Target, dihydroneopterin aldolase from Chlamydiia: MLGIVGFKNYRLSCIIGVYPYERKHPQELSIDVCYEIDFALITLSDDLSKAVCYASLAEFCSQVAQEGAYQMLETLAHELVLKLADKFSLHWVKVMIRKEKAISLASCTFVELEYGNRLST

Starting antibody, heavy chain (HC) and light chain (LC), each numbered sequentially: VH: EVQLVESGGGLVQPGGSLRLSCSASGFTFNNYSMHWVRQVPGKGLVWISFTDYNGVETAYADSVRGRFIISRDNAKNTLYLEMNNLRGEDTAVYYCAREFFGLADWGQGTLVTVSS VL: DIQLTQSPDSLAVSLGERATINCKSSQSLLDGFSRVMKLNWYQQRPGQPPRLLIHWASKRASGVPDRFSGSGFGTDFTLTITSLQAEDVAIYYCQQSLSHPWTFGQGTKLEIK

Structure prediction before any mutation:
């Protein structure tokens, strides 16, 4: 039984963007992450040591963003999907990154990127 | 370009100690788990140790547990292997490897010879 | 520890033909939570460090030609090389990444007949 899990609106602070003030002042991003797992094997064991911890995924997202200090959201999204898939052995993962106030009349700009293939579809 | 360069190999007597270093460049070192793998010349590959991206989680092969210590200095982009109480069976080429969907990048290796 | 046994220990195959290398694990390599098979394949040419060919049993690593393919489930895995070329002369290793300590198969030497 395959299902999707993850988190939405994880807020983190990092250096992102190309303008001089952006290179010196951290900005807040909001990140959604979702991935596919097999629920039947997890629920059979009910063993937390066998499950992917949401806090670990979120903390790793913060590290990738903060250590990378990327210029483009697209670069951060690309690095995140690959590194998440690798570190947590995810056959499918999708991220959405939102950056507020980049356009005055829009609530945010965003990038959505996925890696791998869903087995349930 | 990902580069891993091992150093610190050489000749050492049984019971001696040696510290291997692996200098990393071309990637964000702090985002990857790192491994040591050895190979006796003419023989197969043997996994030795790993450390997680932040150095908190480590693991060792039974043959080296208690004698070898893996560590990393993320500020210097360097992986270390401290080898203590060396034995003849520790003679091998030691490779540093980056984990990225398997052991995707390898150094050239450094030879450790344990002989009297 | 998870033991990996490769077969054959060596083989000779003509240029342009197909080579098949098997790897058998002492226990299943299925990661029950992520549903990937934690089995990798490496190539080691003479005098060189190993090169990752396949991860998760069937996923080619970056820059690996299409003539290399992996398959398998549970305990039984296969590396297939089609249209064999001279540069494919090497020792091939399977490796499990399901649990520590990580382990390698004993290696399979591939030669041109």

Every structure and outcome here is computed: a structure prediction model's interface score, not a laboratory assay, decides whether a variant counts as better or worse.

Problem: The working design, meaning the best so far, is at first the starting antibody. Two mutations are made together, HC Tyr53→Phe + LC Phe33→His. In CDR-H2, Tyr53 packs against the target's Phe60, Gln63 and Lys87. In CDR-L1, Phe33 packs against the target's Ile42 and Lys50. Following HC Tyr53→Phe + LC Phe33→His, how does the predicted binding compare with that of the working design?

Solution: It is predicted to be far better, and both mutations are carried forward. Phe53 keeps all three of Tyr53's contacts, so the lost hydroxyl costs none of them. His33 moves to Ile37 and Val52, its side chain hydrogen-bonds to the backbone of Phe88, and its backbone pairs with that of Asp38. A likely reason is that histidine can both pack and hydrogen-bond, whereas phenylalanine's side chain can only pack. The pair is tested together, so the credit stays shared.

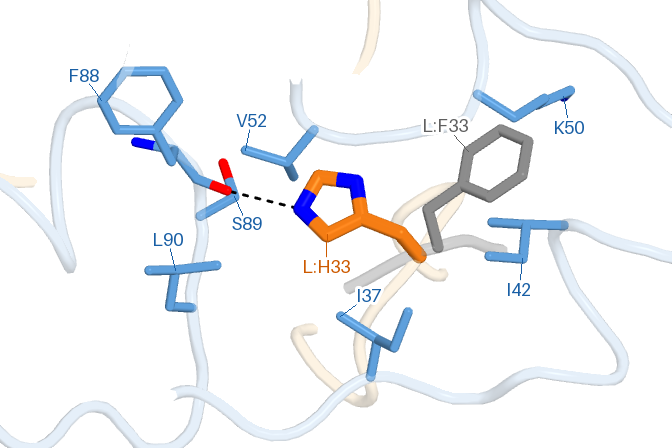
LC Phe33→His in close-up, with the old side chain gray, the new one orange and target residues including Ile37, Val52 and Phe88 blue. These views use one predicted model apiece and draw its polar contacts as dashes; the description keeps to bonds found in a majority of the models.

Problem: The next variant carries HC Phe101→Arg + LC Ser34→His. Phe101, in CDR-H3, packs against the target's Leu82, Ala85, Asp86 and Tyr115, and its backbone hydrogen-bonds to Asp86. Ser34, in CDR-L1, hydrogen-bonds through its side chain to the backbone of Ser89 and touches His91. Is this variant predicted to be a stronger binder than the working design?

Solution: No, it is predicted to be far weaker, and the working design stays. The model finds no reliable placement for the variant, so there are no new contacts to read. Arginine is a poor substitute for an aromatic ring packed on Leu82 and Tyr115, and histidine is much bulkier than serine. Either change could be responsible.

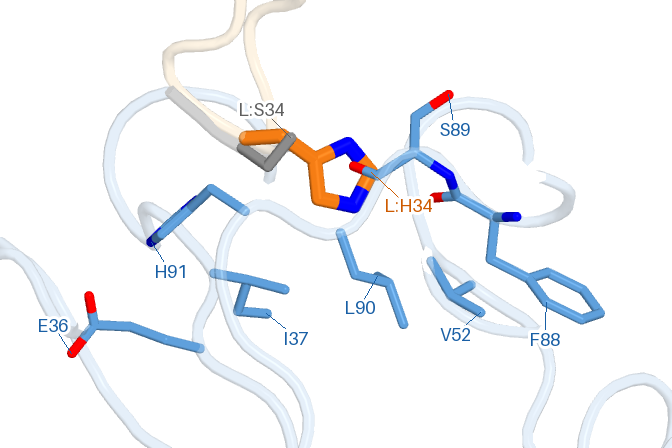
LC Ser34→His, the variant laid onto the earlier design's pose, near target residues including Phe88, Ser89 and His91.

Problem: Two neighbours in CDR-L1 change, LC Asp31→Asn + LC Gly32→Ser. Asp31 only grazes the target's Leu41 and Ser89, and Gly32 only grazes Leu41, Ile42 and Lys50. After these mutations, does the predicted binding to the target go down?

Solution: No, it goes up instead, and both mutations join the working design. The contacts do not explain the gain: Asn31 and Ser32 still only skim the target, and LC His33 even loses its packing on Ile37. The mutations remove a negative charge and add a small polar side chain, but which of them matters is not separated.

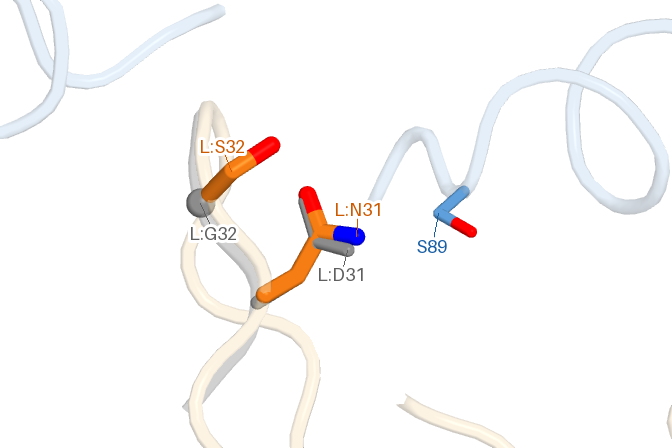
LC Gly32→Ser and LC Asp31→Asn, with the target's Ser89.

Problem: The variant is HC Asn30→Asp + HC Phe101→Thr. Asn30, in CDR-H1, hydrogen-bonds to the target's Gln63 through its backbone and to Glu67 through its side chain, and also packs on Glu67. Phe101 still fills its place among Leu82, Ala85, Asp86 and Tyr115. True or false: with these mutations, the binder is predicted to bind the target less well than the working design.

Solution: True; it is predicted to bind far less well, and neither mutation is kept. Again no dependable pose emerges. Aspartate would put a negative charge beside the target's Glu67, and threonine is much smaller than phenylalanine. Both are plausible causes, and the test cannot divide the blame.

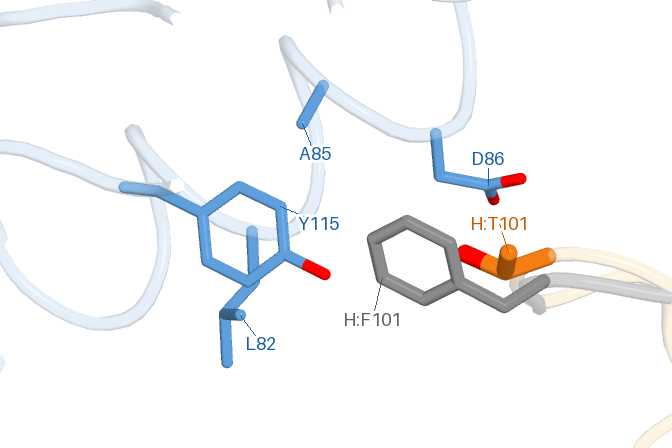
HC Phe101→Thr, the variant laid onto the earlier design's pose, with the target's Leu82, Ala85, Asp86 and Tyr115.

Problem: A single mutation, LC Val36→Tyr, is made in CDR-L1, where Val36 packs on the target's His91. If this were the only difference from the working design, would predicted binding remain the same?

Solution: No, it would decrease by a large margin, so Val36 stays. Tyr36 still packs on His91, and LC His33 and Ser34 pick up contacts with Ser89 and His91. The neighbouring LC Arg35, however, loses both its packing on His91 and its backbone hydrogen bond there. Tyrosine's extra bulk probably disturbs this neighbour.

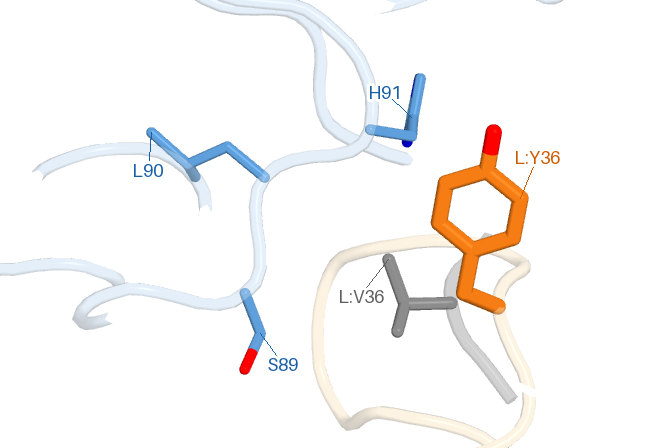
LC Val36→Tyr, with the target's Ser89, Leu90 and His91.

Problem: Now HC Tyr32→Asn + HC Phe101→Leu. Tyr32, in CDR-H1, hydrogen-bonds to the target's Lys83 and packs on it; Phe101 has the contacts already described. How is this variant predicted to bind the target compared with the working design?

Solution: Much more weakly, and the working design is unchanged. The model offers no trustworthy pose. Leucine is greasy like phenylalanine but smaller and not aromatic, so greasiness alone may not satisfy this site. The part played by Tyr32 remains open here.

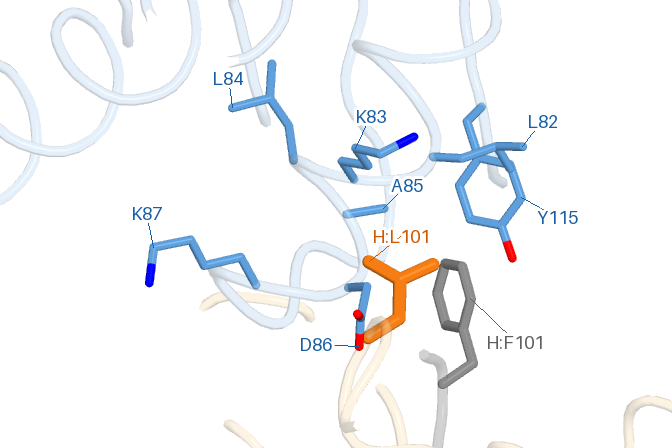
HC Phe101→Leu, the variant laid onto the earlier design's pose, with target residues including Leu82, Ala85, Asp86 and Tyr115.

Problem: Arginine returns at the same CDR-H3 position with a different partner, HC Phe101→Arg + LC Leu30→Phe. Leu30, in CDR-L1, packs on the target's Leu41. Following these mutations, how does the predicted binding compare with that of the working design?

Solution: It is far worse, and both mutations are dropped. No confident placement is found. Arginine at 101 now accompanies a large predicted loss with two different partners, which makes it a likely culprit, though the larger Phe30 could also contribute.

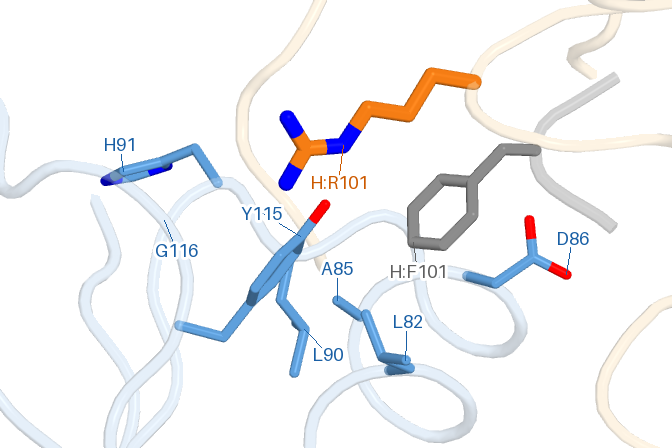
HC Phe101→Arg, with target residues including Leu82, Asp86, His91 and Tyr115.

Problem: The variant is HC Phe100→Tyr + LC Arg35→Gly. Phe100, in CDR-H3, packs on the target's Leu82 and Asp86. Arg35, in CDR-L1, forms a salt bridge with Asp38, packs on Leu2, His91 and Leu119, and hydrogen-bonds to His91 through its backbone. Is it predicted to be a stronger binder than the working design?

Solution: No, it is predicted to be far weaker, and the original residues stay. Gly35 merely grazes Leu41, and Tyr100 has only slight contact with Leu82 and Asp86. Glycine has no side chain with which to replace arginine's charge or reach, which probably accounts for part of the loss. The share due to Tyr100 is unknown.

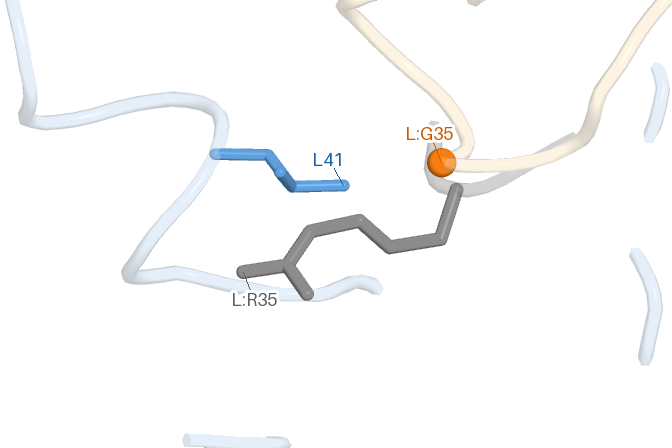
LC Arg35→Gly, the old binder laid onto the new pose, with the target's Leu41.

Problem: HC Tyr32→Asn is now made alone. Tyr32 both hydrogen-bonds to the target's Lys83 and packs on it. After this mutation, does the predicted binding go down?

Solution: No, it stays about level, and with no gain the working design keeps Tyr32. Asn32 retains the hydrogen bond to Lys83 but not the packing, while HC Arg98 comes near Lys83, positive beside positive. The hydrogen bond may be enough to hold the level. This also suggests that, in the earlier pair, Phe101→Leu did most of the damage.

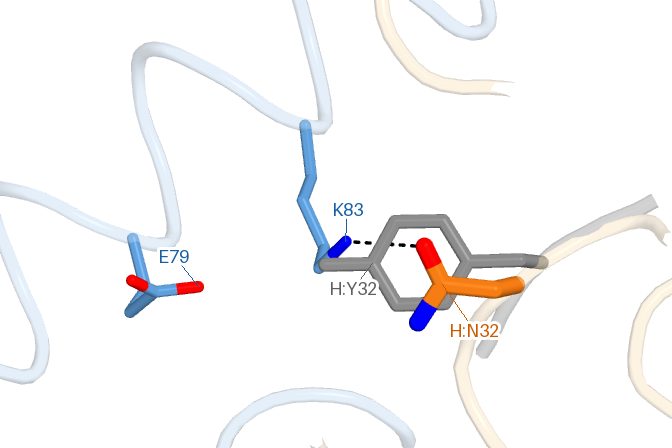
HC Tyr32→Asn, with the target's Glu79 and Lys83.

Problem: Two CDR-L1 positions change, LC Asn31→Ser + LC Lys38→Tyr. Asn31 only skims the target's Leu41 and Ser89, while Lys38 hydrogen-bonds to Ser89. True or false: this variant is predicted to bind the target less well than the working design.

Solution: True; it is predicted to bind far less well, and both mutations are rejected. The pose is not reliable. Replacing the long, charged lysine with a bulky aromatic plausibly costs the bond to Ser89, but Asn31→Ser is not tested separately.

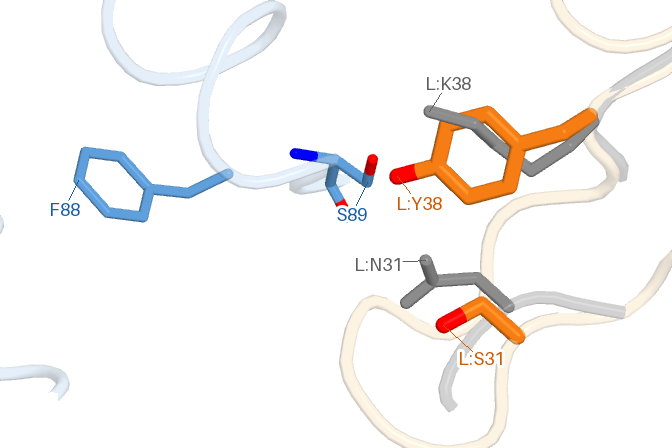
LC Lys38→Tyr and LC Asn31→Ser, the variant laid onto the earlier design's pose, with the target's Phe88 and Ser89.

Problem: In CDR-H3, the variant carries HC Glu99→Ala + HC Phe101→His. Glu99 sits close to the target's Asp86, negative near negative, and Phe101 packs beside it as before. If these were the only differences from the working design, would predicted binding remain the same?

Solution: No, it would decrease greatly, and both original residues remain. Once more there is no confident pose. Removing Glu99's charge might be expected to ease repulsion, yet no benefit shows in this pair. Histidine is smaller and more polar than phenylalanine, which may suit the site around Leu82 and Tyr115 poorly.

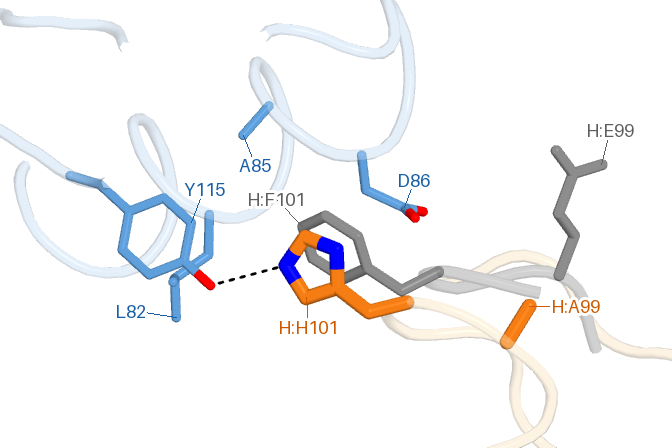
HC Phe101→His and HC Glu99→Ala, with the target's Leu82, Ala85, Asp86 and Tyr115.

Problem: The variant is LC Val36→Ala + LC Lys59→Val. Val36 packs on the target's His91, and Lys59, in CDR-L2, barely meets Asn117. How is it predicted to bind the target compared with the working design?

Solution: More weakly, so neither mutation is adopted. Ala36 only grazes Ser89, and Val59 has no steady contact with the target. Alanine is probably too small to keep the packing on His91, though the loss of Lys59 is not ruled out.

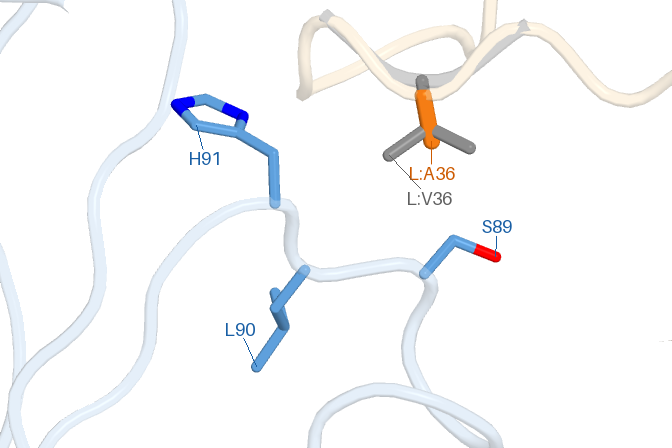
LC Val36→Ala, with the target's Ser89, Leu90 and His91.

Problem: A single mutation, HC Asn31→Asp, is made in CDR-H1. Asn31 hydrogen-bonds to the target's Gln63 and packs on Lys83. Following it, how does the predicted binding compare with that of the working design?

Solution: It is better, and Asp31 is carried forward. Asp31 keeps the bond to Gln63, packs on Val64 as well as Lys83, and adds a salt bridge with Lys83. HC Tyr32 loses its hydrogen bond to that lysine. The new attraction between opposite charges likely outweighs this loss.

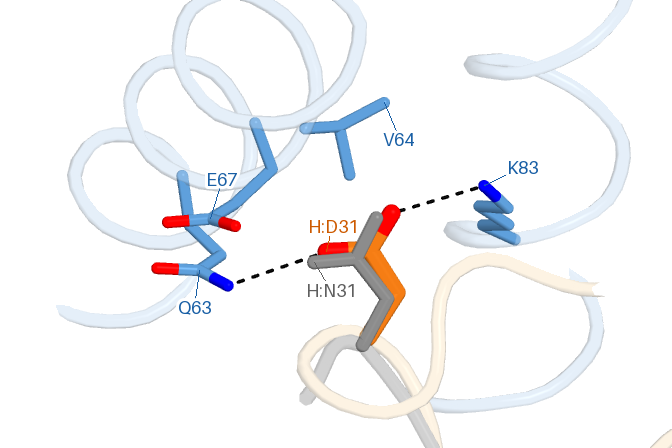
HC Asn31→Asp, with the target's Gln63, Val64, Glu67 and Lys83.

Problem: The last variant carries HC Asp31→Asn + LC His33→Arg. Asp31 has the contacts just described. His33 packs on the target's Ile37 and Val52, hydrogen-bonds through its side chain to the backbone of Phe88, and pairs backbone to backbone with Asp38. Is this variant predicted to be a stronger binder than the working design?

Solution: No, it is predicted to be far weaker, and the working design stands. Asn31 keeps its other contacts but loses the salt bridge with Lys83. Arg33 retains both hydrogen bonds, yet swaps Ile37 for Ile42 and Ala51, and LC Ser32 loses a hydrogen bond to the backbone of Lys50. Undoing Asp31 alone returns to the previous working design, a more modest step down, so the longer, charged arginine probably adds to the loss.

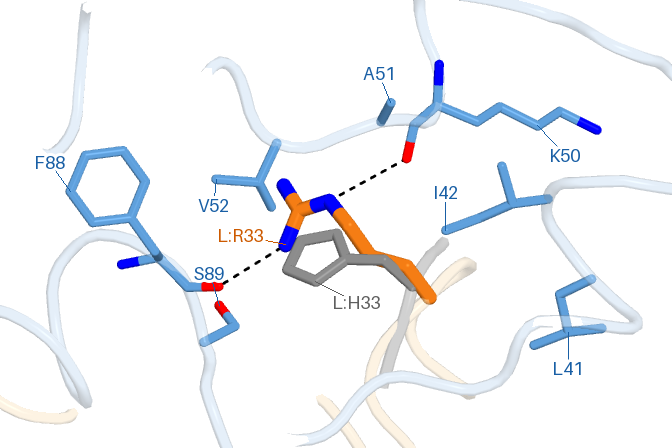
LC His33→Arg, with target residues including Ile42, Ala51, Val52 and Phe88.

The best design overall therefore carries HC Asn31→Asp + HC Tyr53→Phe + LC Asp31→Asn + LC Gly32→Ser + LC Phe33→His, and is predicted to bind far better than the starting antibody.

Final design, HC and LC: VH: EVQLVESGGGLVQPGGSLRLSCSASGFTFNDYSMHWVRQVPGKGLVWISFTDFNGVETAYADSVRGRFIISRDNAKNTLYLEMNNLRGEDTAVYYCAREFFGLADWGQGTLVTVSS VL: DIQLTQSPDSLAVSLGERATINCKSSQSLLNSHSRVMKLNWYQQRPGQPPRLLIHWASKRASGVPDRFSGSGFGTDFTLTITSLQAEDVAIYYCQQSLSHPWTFGQGTKLEIK

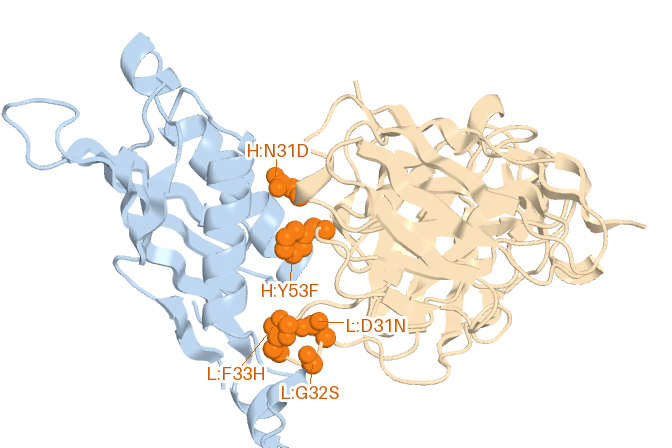
The whole final complex, target pale blue and binder pale orange, with the side chains that differ from the start as orange spheres.

What does this target want from a binder? The predictions favor a large aromatic at HC 101, packed among Leu82, Ala85, Asp86 and Tyr115: arginine, threonine, leucine and histidine all accompany large losses there, though always alongside another mutation. At HC 31 they favor a negative charge facing Lys83, the clearest single gain. HC 32 is more tolerant, since tyrosine and asparagine score alike, and at HC 53 phenylalanine keeps tyrosine's contacts. On the light chain, position 33 appears to suit histidine, which packs and hydrogen-bonds, better than phenylalanine or arginine, although neither comparison is isolated. Position 36 favors a side chain of valine's size: tyrosine alone is costly, and alanine, tested with a second mutation, also loses ground. Arg35, opposite Asp38, and Lys38, beside Ser89, look worth keeping, with the doubt that their replacements are tested only in pairs. What to avoid, on this evidence, is bulk crowding the light-chain loop near His91, and small or polar replacements for the phenylalanine at HC 101.